# Redesigning a minibinder against a bacterial DUF1844 protein

The target is a bacterial DUF1844 domain-containing protein.

Target sequence: MAGCHKGDCGLSFGGAFMEEEQEDNPNYQFMSLVYSLSQTAMMQLGKITNPLTGKMERNIVQAKATIDMMEMLKEKTKGNLTRTEEKMILTNLSNLYLNYSDEVNKEPAQPDKPGSEKQEEKK

Starting binder sequence: GLEELLERVIERARKVLQMAREGDEDFEDAAEAFIESVDKVIKVLLKRIKRTDDPDERMVLMEVISFFYSIQLLIFMAVMEYRLRKANQ

In silico complex, binder last:
Amino acid sequence: MAGCHKGDCGLSFGGAFMEEEQEDNPNYQFMSLVYSLSQTAMMQLGKITNPLTGKMERNIVQAKATIDMMEMLKEKTKGNLTRTEEKMILTNLSNLYLNYSDEVNKEPAQPDKPGSEKQEEKK
Amino acid sequence: GLEELLERVIERARKVLQMAREGDEDFEDAAEAFIESVDKVIKVLLKRIKRTDDPDERMVLMEVISFFYSIQLLIFMAVMEYRLRKANQ
């Protein structure tokens, strides 16, 4: 009496395993978006140069808004990303949070002080 | 080529941001038109990325698309800041 398995195979796809062999092919639009949000937030934190002004300009309020957008993107896509996509968004968010915390611990509301020169040569 | 396209997009973005600094009443319309025009370019580049078998070309295209998204986001954030100021009067 072994016929009970023919009609109801335990094919409850966990989903993830079947997708990975072909699927570590990330959606490049998603990857490009995540990377762009990271770069934009870093520009707004004053950590990299803004290509539109040629200057390092600091706007902590805007940086927070950009990070919040990326956090919302992570939440809305939870459970729907390839491993590559998930790793990228989580890694970039972690890095942004560290840099945001670093900037918030500095003097607030002094974005254009020329005296905040960093000693880049020591590095 | 891509370099000329990049330079043109940057120059247009700078002009739109300057309108915001100057309080130009056409700023929001110009920003929307700019974002739309870049979106059309991004769509073309996304089609190229799907069709190429060359991983080096794919990487370059992704970087260019990412750069255009960053430019659009900077313009979009300028619009949102403008609108928030008006809402908080």
């Amino acid at each position: 009496m072994a016929g009970c398995h023919k009609g109801d195979c335990g094919l409850s796809f966990g989903g993830a395993f079947m997708e990975e062999e072909q699927e570590d092919n990330p959606n490049y639009q998603f990857m490009s978006l995540v990377y762009s949000l990271s770069q934009t937030a870093m520009m707004q934190l004053g950590k990299i140069t803004n290509p539109l002004t040629g200057k390092m300009e600091r706007n902590i309020v805007q940086a927070k808004a950009t990070i919040d957008m990326m956090e919302m993107l992570k939440e809305k896509t939870k459970g729907n990303l390839t491993r590559t996509e998930e790793k990228m968004i989580l890694t970039n968010l972690s890095n942004l949070y560290l840099n945001y915390s670093d900037e918030v611990n500095k003097e607030p509301a002094q974005p254009d002080k020329p005296g905040s020169e960093k000693q880049e040569e020591k590095k | 080529g891509l370099e000329e396209l990049l330079e043109r997009v940057i120059e247009r973005a700078r002009k739109v941001l300057q309108m915001a600094r100057e309080g130009d009443e056409d700023f929001e319309d110009a920003a929307e038109a700019f974002i739309e025009s870049v979106d059309k370019v991004i769509k073309v580049l996304l089609k190229r990325i799907k069709r190429t078998d060359d991983p080096d070309e794919r990487m370059v295209l992704m970087e260019v698309i990412s750069f255009f998204y960053s430019i659009q986001l900077l313009i979009f954030m300028a619009v949102m800041e403008y609108r928030l100021r008006k809402a908080n009067q």

All structures and binding outcomes here are computed predictions, not measurements.

## K50Y

Is K50Y predicted to improve recognition of the target?

No; recognition looks unaffected. Lys50, in the binder's second helix, has no steady target contact. Tyrosine adds a hydrogen bond to the backbone of target Tyr28, but binder Tyr69 stops nestling against target Gln29, which may offset it. The starting design stays.

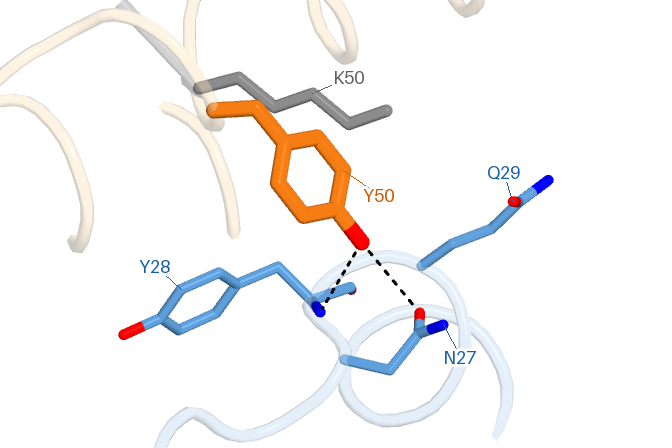
K50Y near target Asn27, Tyr28 and Gln29, with the old side chain gray, the new one orange and target residues blue. These views use one predicted model apiece and draw its polar contacts as dashes; a bond that most other predictions lack is treated as absent in the text.

## M62F

How would you characterise the predicted binding outcome of M62F?

Binding is essentially unchanged. Met62, in the binder's third helix, lies against target Tyr28 and makes a backbone hydrogen bond to Ser32. Phenylalanine instead meets target Met31, Ser32, Tyr35 and Met88, apparently an even trade. Methionine is retained.

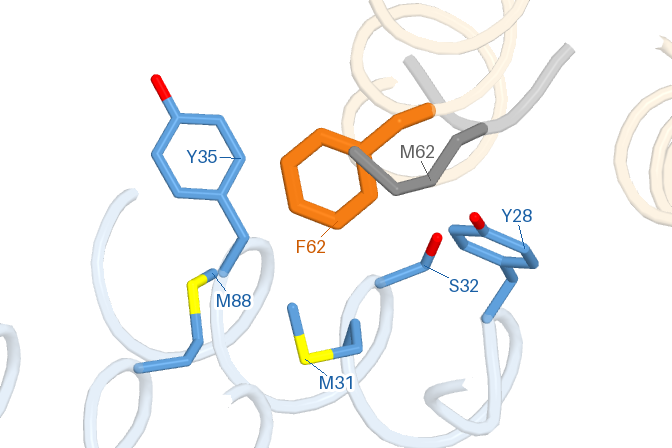
M62F with target Tyr28, Met31, Ser32, Tyr35 and Met88.

## R14W

Which is expected to bind more strongly, the R14W variant or the best design so far?

The best design so far. Arg14, in the binder's first helix, hydrogen-bonds to the backbone of target loop residues Pro51 and Leu52 and rests against Leu52. The variant cannot be placed reliably. Tryptophan probably lacks the reach and multiple donors that suit arginine to this loop.

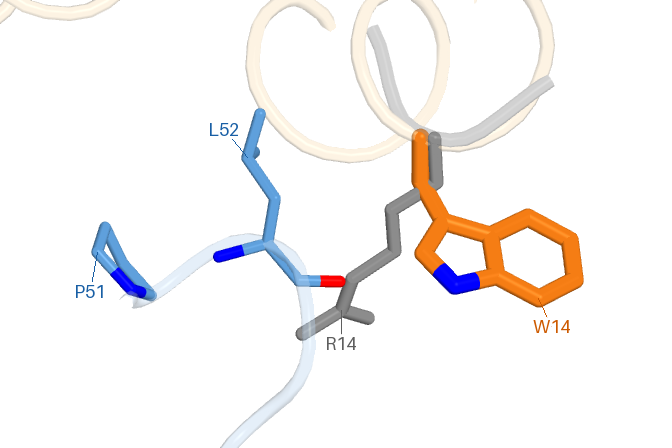
R14W beside target Pro51 and Leu52, with the variant laid onto the earlier design's pose.

## I10K and M77F

Suppose I10K and M77F were introduced together. What would happen to predicted binding?

It would likely improve. In the binder's first helix, Ile10 only grazes target Pro51 and Leu52, whereas lysine settles against Leu52. In the third, Phe77 keeps methionine's contacts with target Gln62, Ala65 and Met69, perhaps filling that site better. Neither substitution can take sole credit, and both are carried forward.

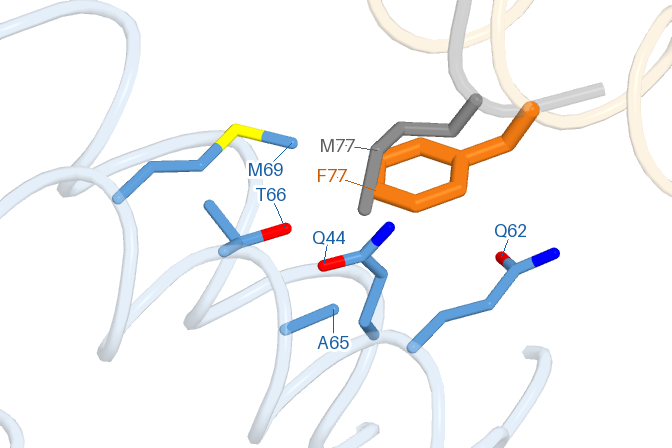
M77F with target Gln44, Gln62, Ala65, Thr66 and Met69.

## Y69Q and E81A

What is your call on Y69Q with E81A: keep, cut or indifferent?

Cut; predicted binding worsens. Tyr69, in the binder's third helix, hydrogen-bonds to target Gln29 and covers Ser32 and Leu33; glutamine offers only a hydrogen bond to Ser32. Further along, glutamate and alanine at 81 both merely brush target Gln62. Losing the ring is the likelier cause, though it is not tested alone.

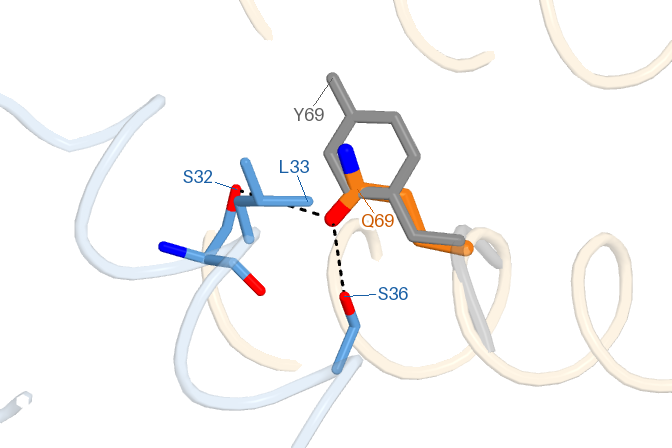
Y69Q near target Ser32, Leu33 and Ser36, with the old binder laid onto the new pose.

## M19L and L84E

Do M19L and L84E confer better recognition in the model?

No; recognition stays about level. Neither position, in the binder's first and third helices respectively, steadily touches the target before or after. New contacts from binder Met62 to target Met31 and binder Ile75 to target Leu52 bring no evident benefit, and the pair is dropped.

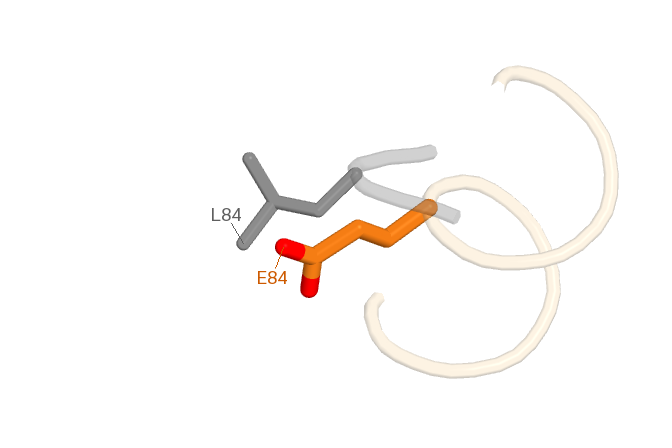
L84E, with no target residue close enough to draw.

## R12K

How would you describe the computed effect of R12K?

Binding is about the same. This swap in the binder's first helix preserves positive charge, and neither side chain steadily engages the target. Binder Leu73 loses contact with target Met69 at no apparent cost. Arginine stays.

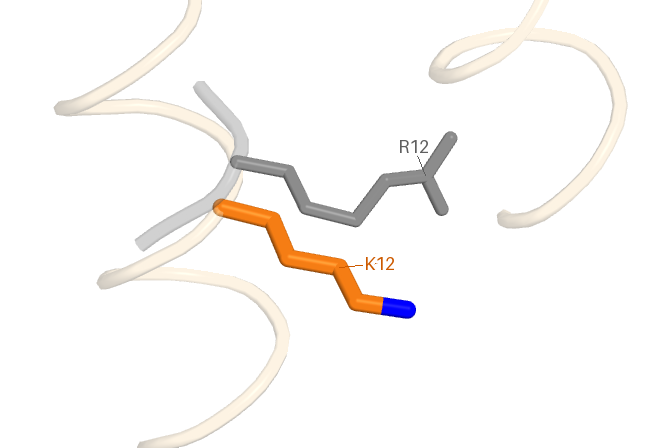
R12K, with no target residue near enough to show.

## S70P

Rank S70P against the best design so far: which should bind more strongly?

The best design so far, by a wide predicted margin. Binder Ser70 hydrogen-bonds to the backbone of target Ser36, while the variant has no dependable placement. Proline removes the hydroxyl and probably distorts the third helix, which carries most of the interface.

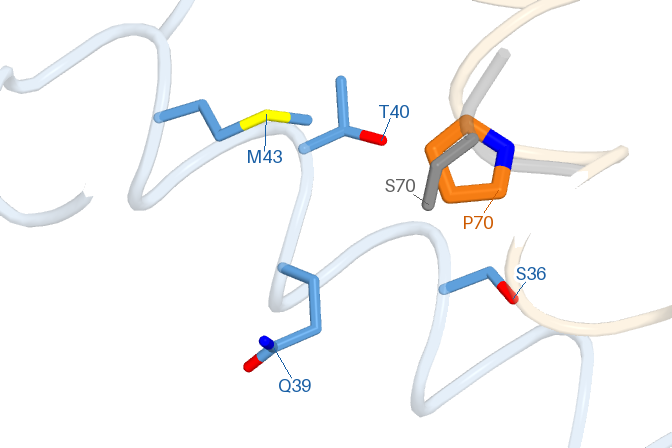
S70P with target Ser36, Gln39, Thr40 and Met43.

## Y69V and F77I

If Y69V and F77I were introduced, what would the model expect of binding?

It would probably weaken sharply. Binder Tyr69 engages target Gln29, Ser32 and Leu33, and binder Phe77 meets Gln62, Ala65 and Met69. With both rings gone, no trustworthy complex emerges. Short, beta-branched replacements plausibly fall short of these surfaces and suit a helix less well, but their effects cannot be separated here.

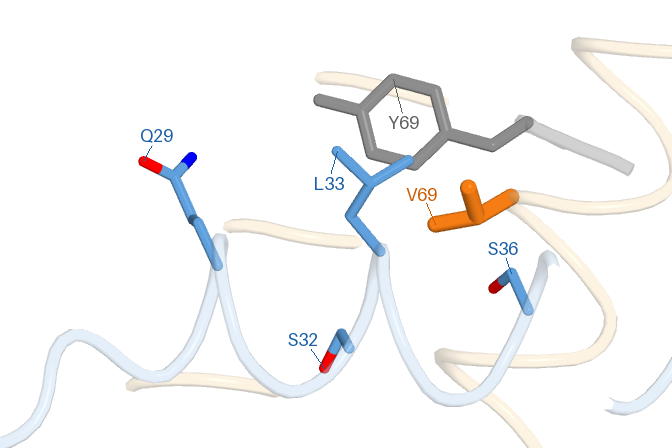
Y69V with target Gln29, Ser32, Leu33 and Ser36.

## F77V

Keep, cut or indifferent: where does F77V fall?

Cut; predicted binding is far worse. Where binder Phe77 spans target Gln62, Ala65 and Met69, valine only skims Gln62, and binder Leu73 also leaves target Met69. This single substitution suggests that position 77 needs reach.

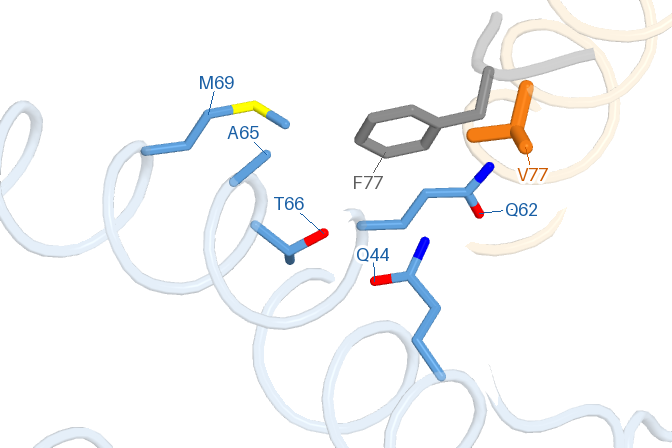
F77V with target Gln44, Gln62, Ala65, Thr66 and Met69.

## A13K and F77Q

Are A13K and F77Q expected to improve recognition?

No; predicted recognition worsens greatly, and the binder finds no reliable position. Ala13, in its first helix, sits against target Leu52, where lysine may be too large. Glutamine at 77 puts a polar amide where a ring covered target Ala65 and Met69. Either change could be responsible.

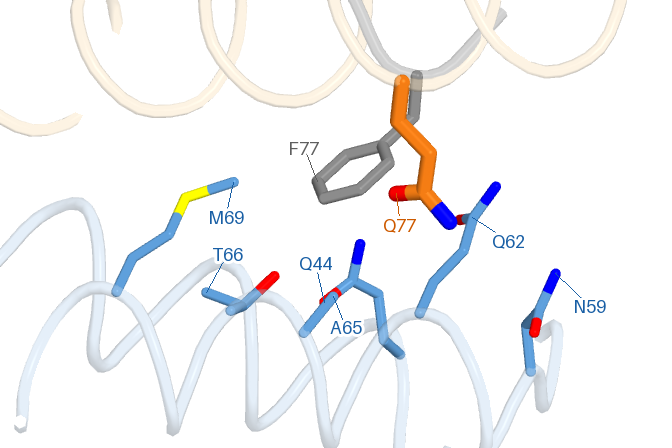
F77Q near target Gln62, Ala65, Thr66 and Met69, with the variant laid onto the earlier design's pose.

## F77Y

How would you characterise modelled binding after F77Y?

It is roughly unchanged. Binder Tyr77 keeps phenylalanine's contacts with target Gln62 and Met69, loses Ala65 and hydrogen-bonds to Thr66. Preserving the ring seems sufficient, with no net gain from the hydroxyl. Phe77 remains.

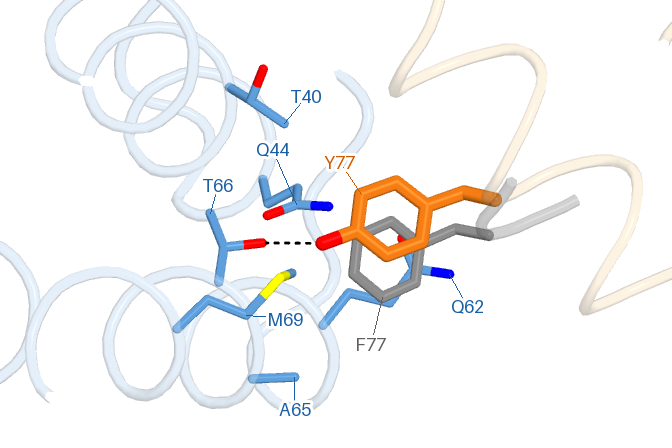
F77Y with target Gln62, Ala65, Thr66 and Met69.

## I49L

Between the I49L variant and the best design so far, which is the stronger predicted binder?

The variant appears stronger and is carried forward. Both side chains, in the binder's second helix, lie against target Tyr28, and binder Leu73 loses target Met69, so the contacts do not explain the gain. Leucine's shape or greater preference for helices may help.

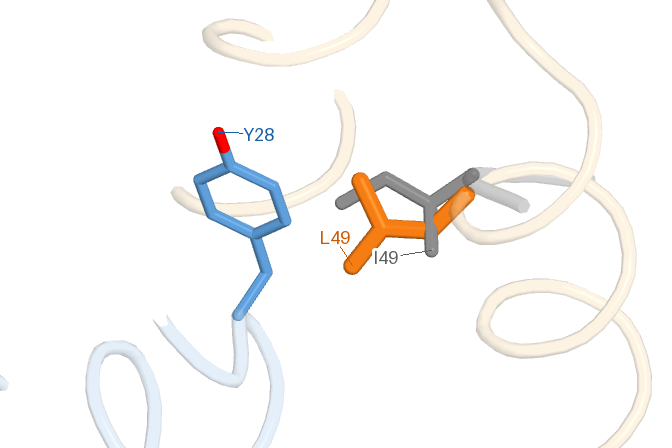
I49L beside target Tyr28, with the old binder laid onto the new pose.

## K50Y and M62F

Suppose K50Y and M62F were now added together. How would predicted binding respond?

It would probably weaken greatly. Binder Tyr50 leans on target Tyr28 and hydrogen-bonds to its backbone, where lysine had no steady contact. Binder position 62 leaves Tyr28 for target Met31, Ser32 and Tyr35. Meanwhile, binder Arg14 loses its hydrogen bond to target Pro51 and its packing against Leu52, and binder Ile65 loses target Ser32.

Each substitution was neutral alone in the starting design. Together, in this altered binder, the two rings may shift the whole fit.

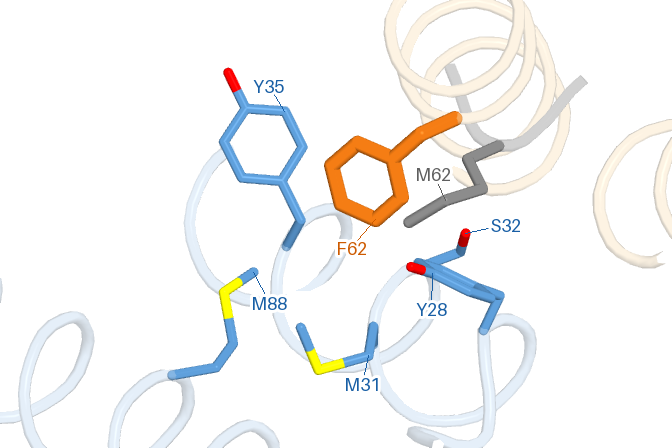
M62F with target Tyr28, Met31, Ser32, Tyr35 and Met88.

## S70H

What is the call on S70H: keep, cut or indifferent?

Keep; predicted binding improves. Serine's hydrogen bond to the backbone of target Ser36 gives way to one from binder His70 to target Thr40, and the ring fits against Thr40, Met43 and Pro51. Binder Phe76 and Phe77 also gain target Met69 and Thr66, respectively. A polar ring that both fills space and bonds seems to outweigh the lost links from binder Arg14 to target Pro51 and binder Leu17 to target Leu52.

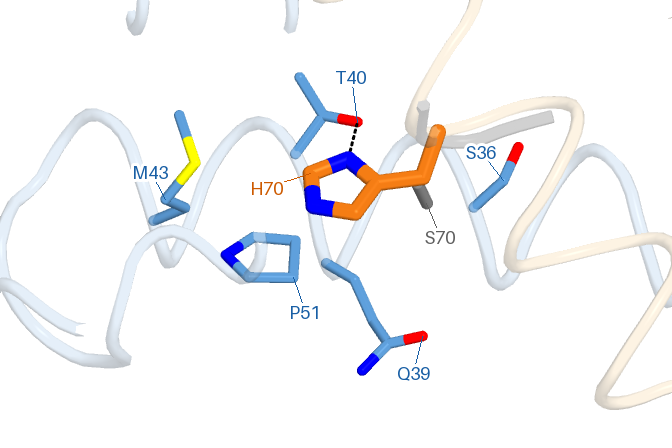
S70H with target Ser36, Gln39, Thr40, Met43 and Pro51.

## F77L

Does F77L improve computed recognition?

No; recognition is much poorer. Binder Phe77 now touches target Gln62, Ala65, Thr66 and Met69, whereas leucine only glances off Gln44. Binder His70, Leu73 and Phe76 each lose a contact too. Hydrophobicity alone appears insufficient, since leucine lacks the reach of methionine or a ring.

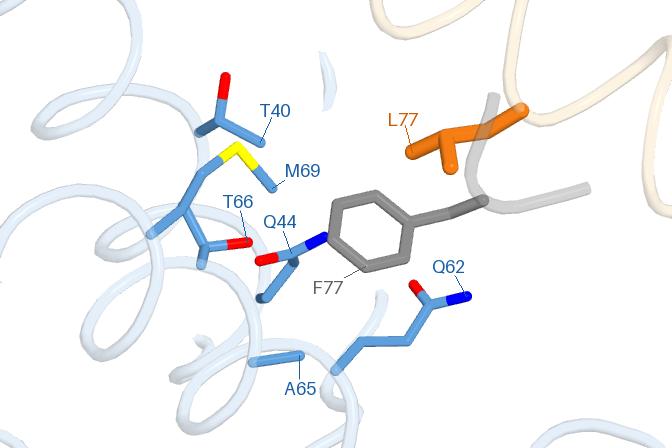
F77L with target Gln44, Gln62, Ala65, Thr66 and Met69.

## H70F and I71L

How would you sum up the predicted outcome of H70F with I71L?

Binding is severely impaired. Binder Phe70 keeps histidine's neighbours, target Thr40, Met43 and Pro51, but cannot hydrogen-bond to Thr40. Binder Leu71 touches target Leu52 as isoleucine did, while binder Ala13 loses Leu52 and binder Phe77 loses target Ala65. The missing hydrogen bond is a plausible cause, but the reshaped position 71 could also matter.

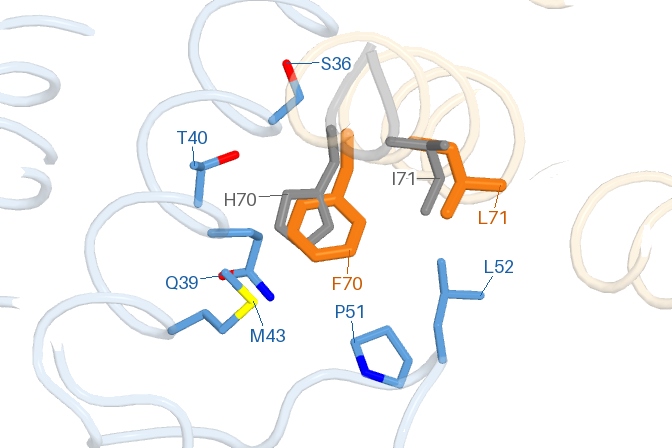
H70F and I71L with target Thr40, Met43, Pro51 and Leu52.

## S66Y

Which should bind more strongly in the model, the S66Y variant or the best design so far?

The best design so far, and by a lot. Ser66, in the binder's third helix, sits close against target Ser32 and hydrogen-bonds to its backbone. With tyrosine, no convincing arrangement is found, probably because the ring has no room between the helices.

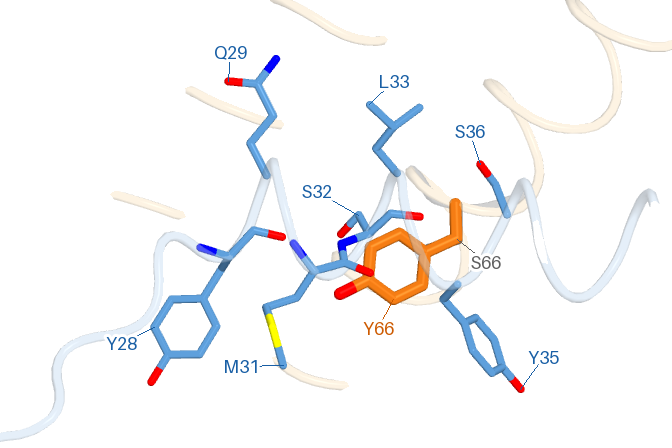
S66Y near target Ser32, Tyr35 and Ser36, with the variant laid onto the earlier design's pose.

## The resulting design

The best design overall carries I10K, I49L, S70H and M77F. It is predicted to bind far better than the starting design, with a confidently modelled interface.

Final binder sequence: GLEELLERVKERARKVLQMAREGDEDFEDAAEAFIESVDKVIKVLLKRLKRTDDPDERMVLMEVISFFYHIQLLIFFAVMEYRLRKANQ

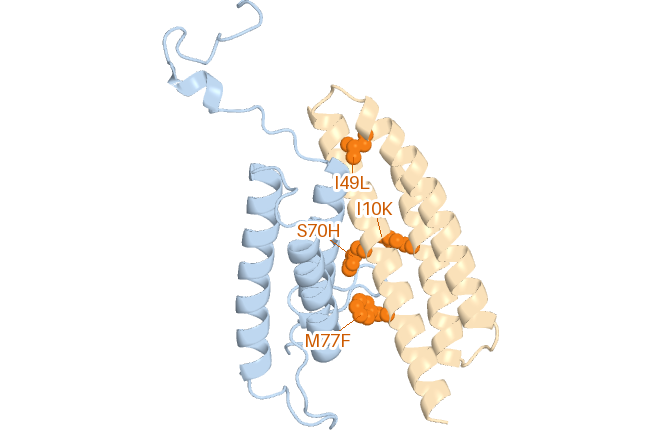
The whole final complex, with the target pale blue, the binder pale orange and side chains that differ from the start as orange spheres.

## What this target wants from a binder

The binder's third helix carries most of the interface. There, the predictions favor small Ser66 against target Ser32, aromatic Tyr69 across target Gln29, Ser32 and Leu33, and hydrogen-bonding His70 at target Thr40. Position 77 does well with phenylalanine or tyrosine facing target Gln62 and Met69, and poorly with valine or leucine.

On either side, they favor binder Leu49 against target Tyr28, and binder Arg14 at the target's Pro51–Leu52 loop, alongside Lys10, Ala13 and Ile71, whose individual contributions are unresolved.

They argue against bulk at binder position 66, proline at 70, tryptophan at 14, and combining Tyr50 with Phe62. The substitutions tried away from the interface, at 12, 19 and 84, offer no predicted gain.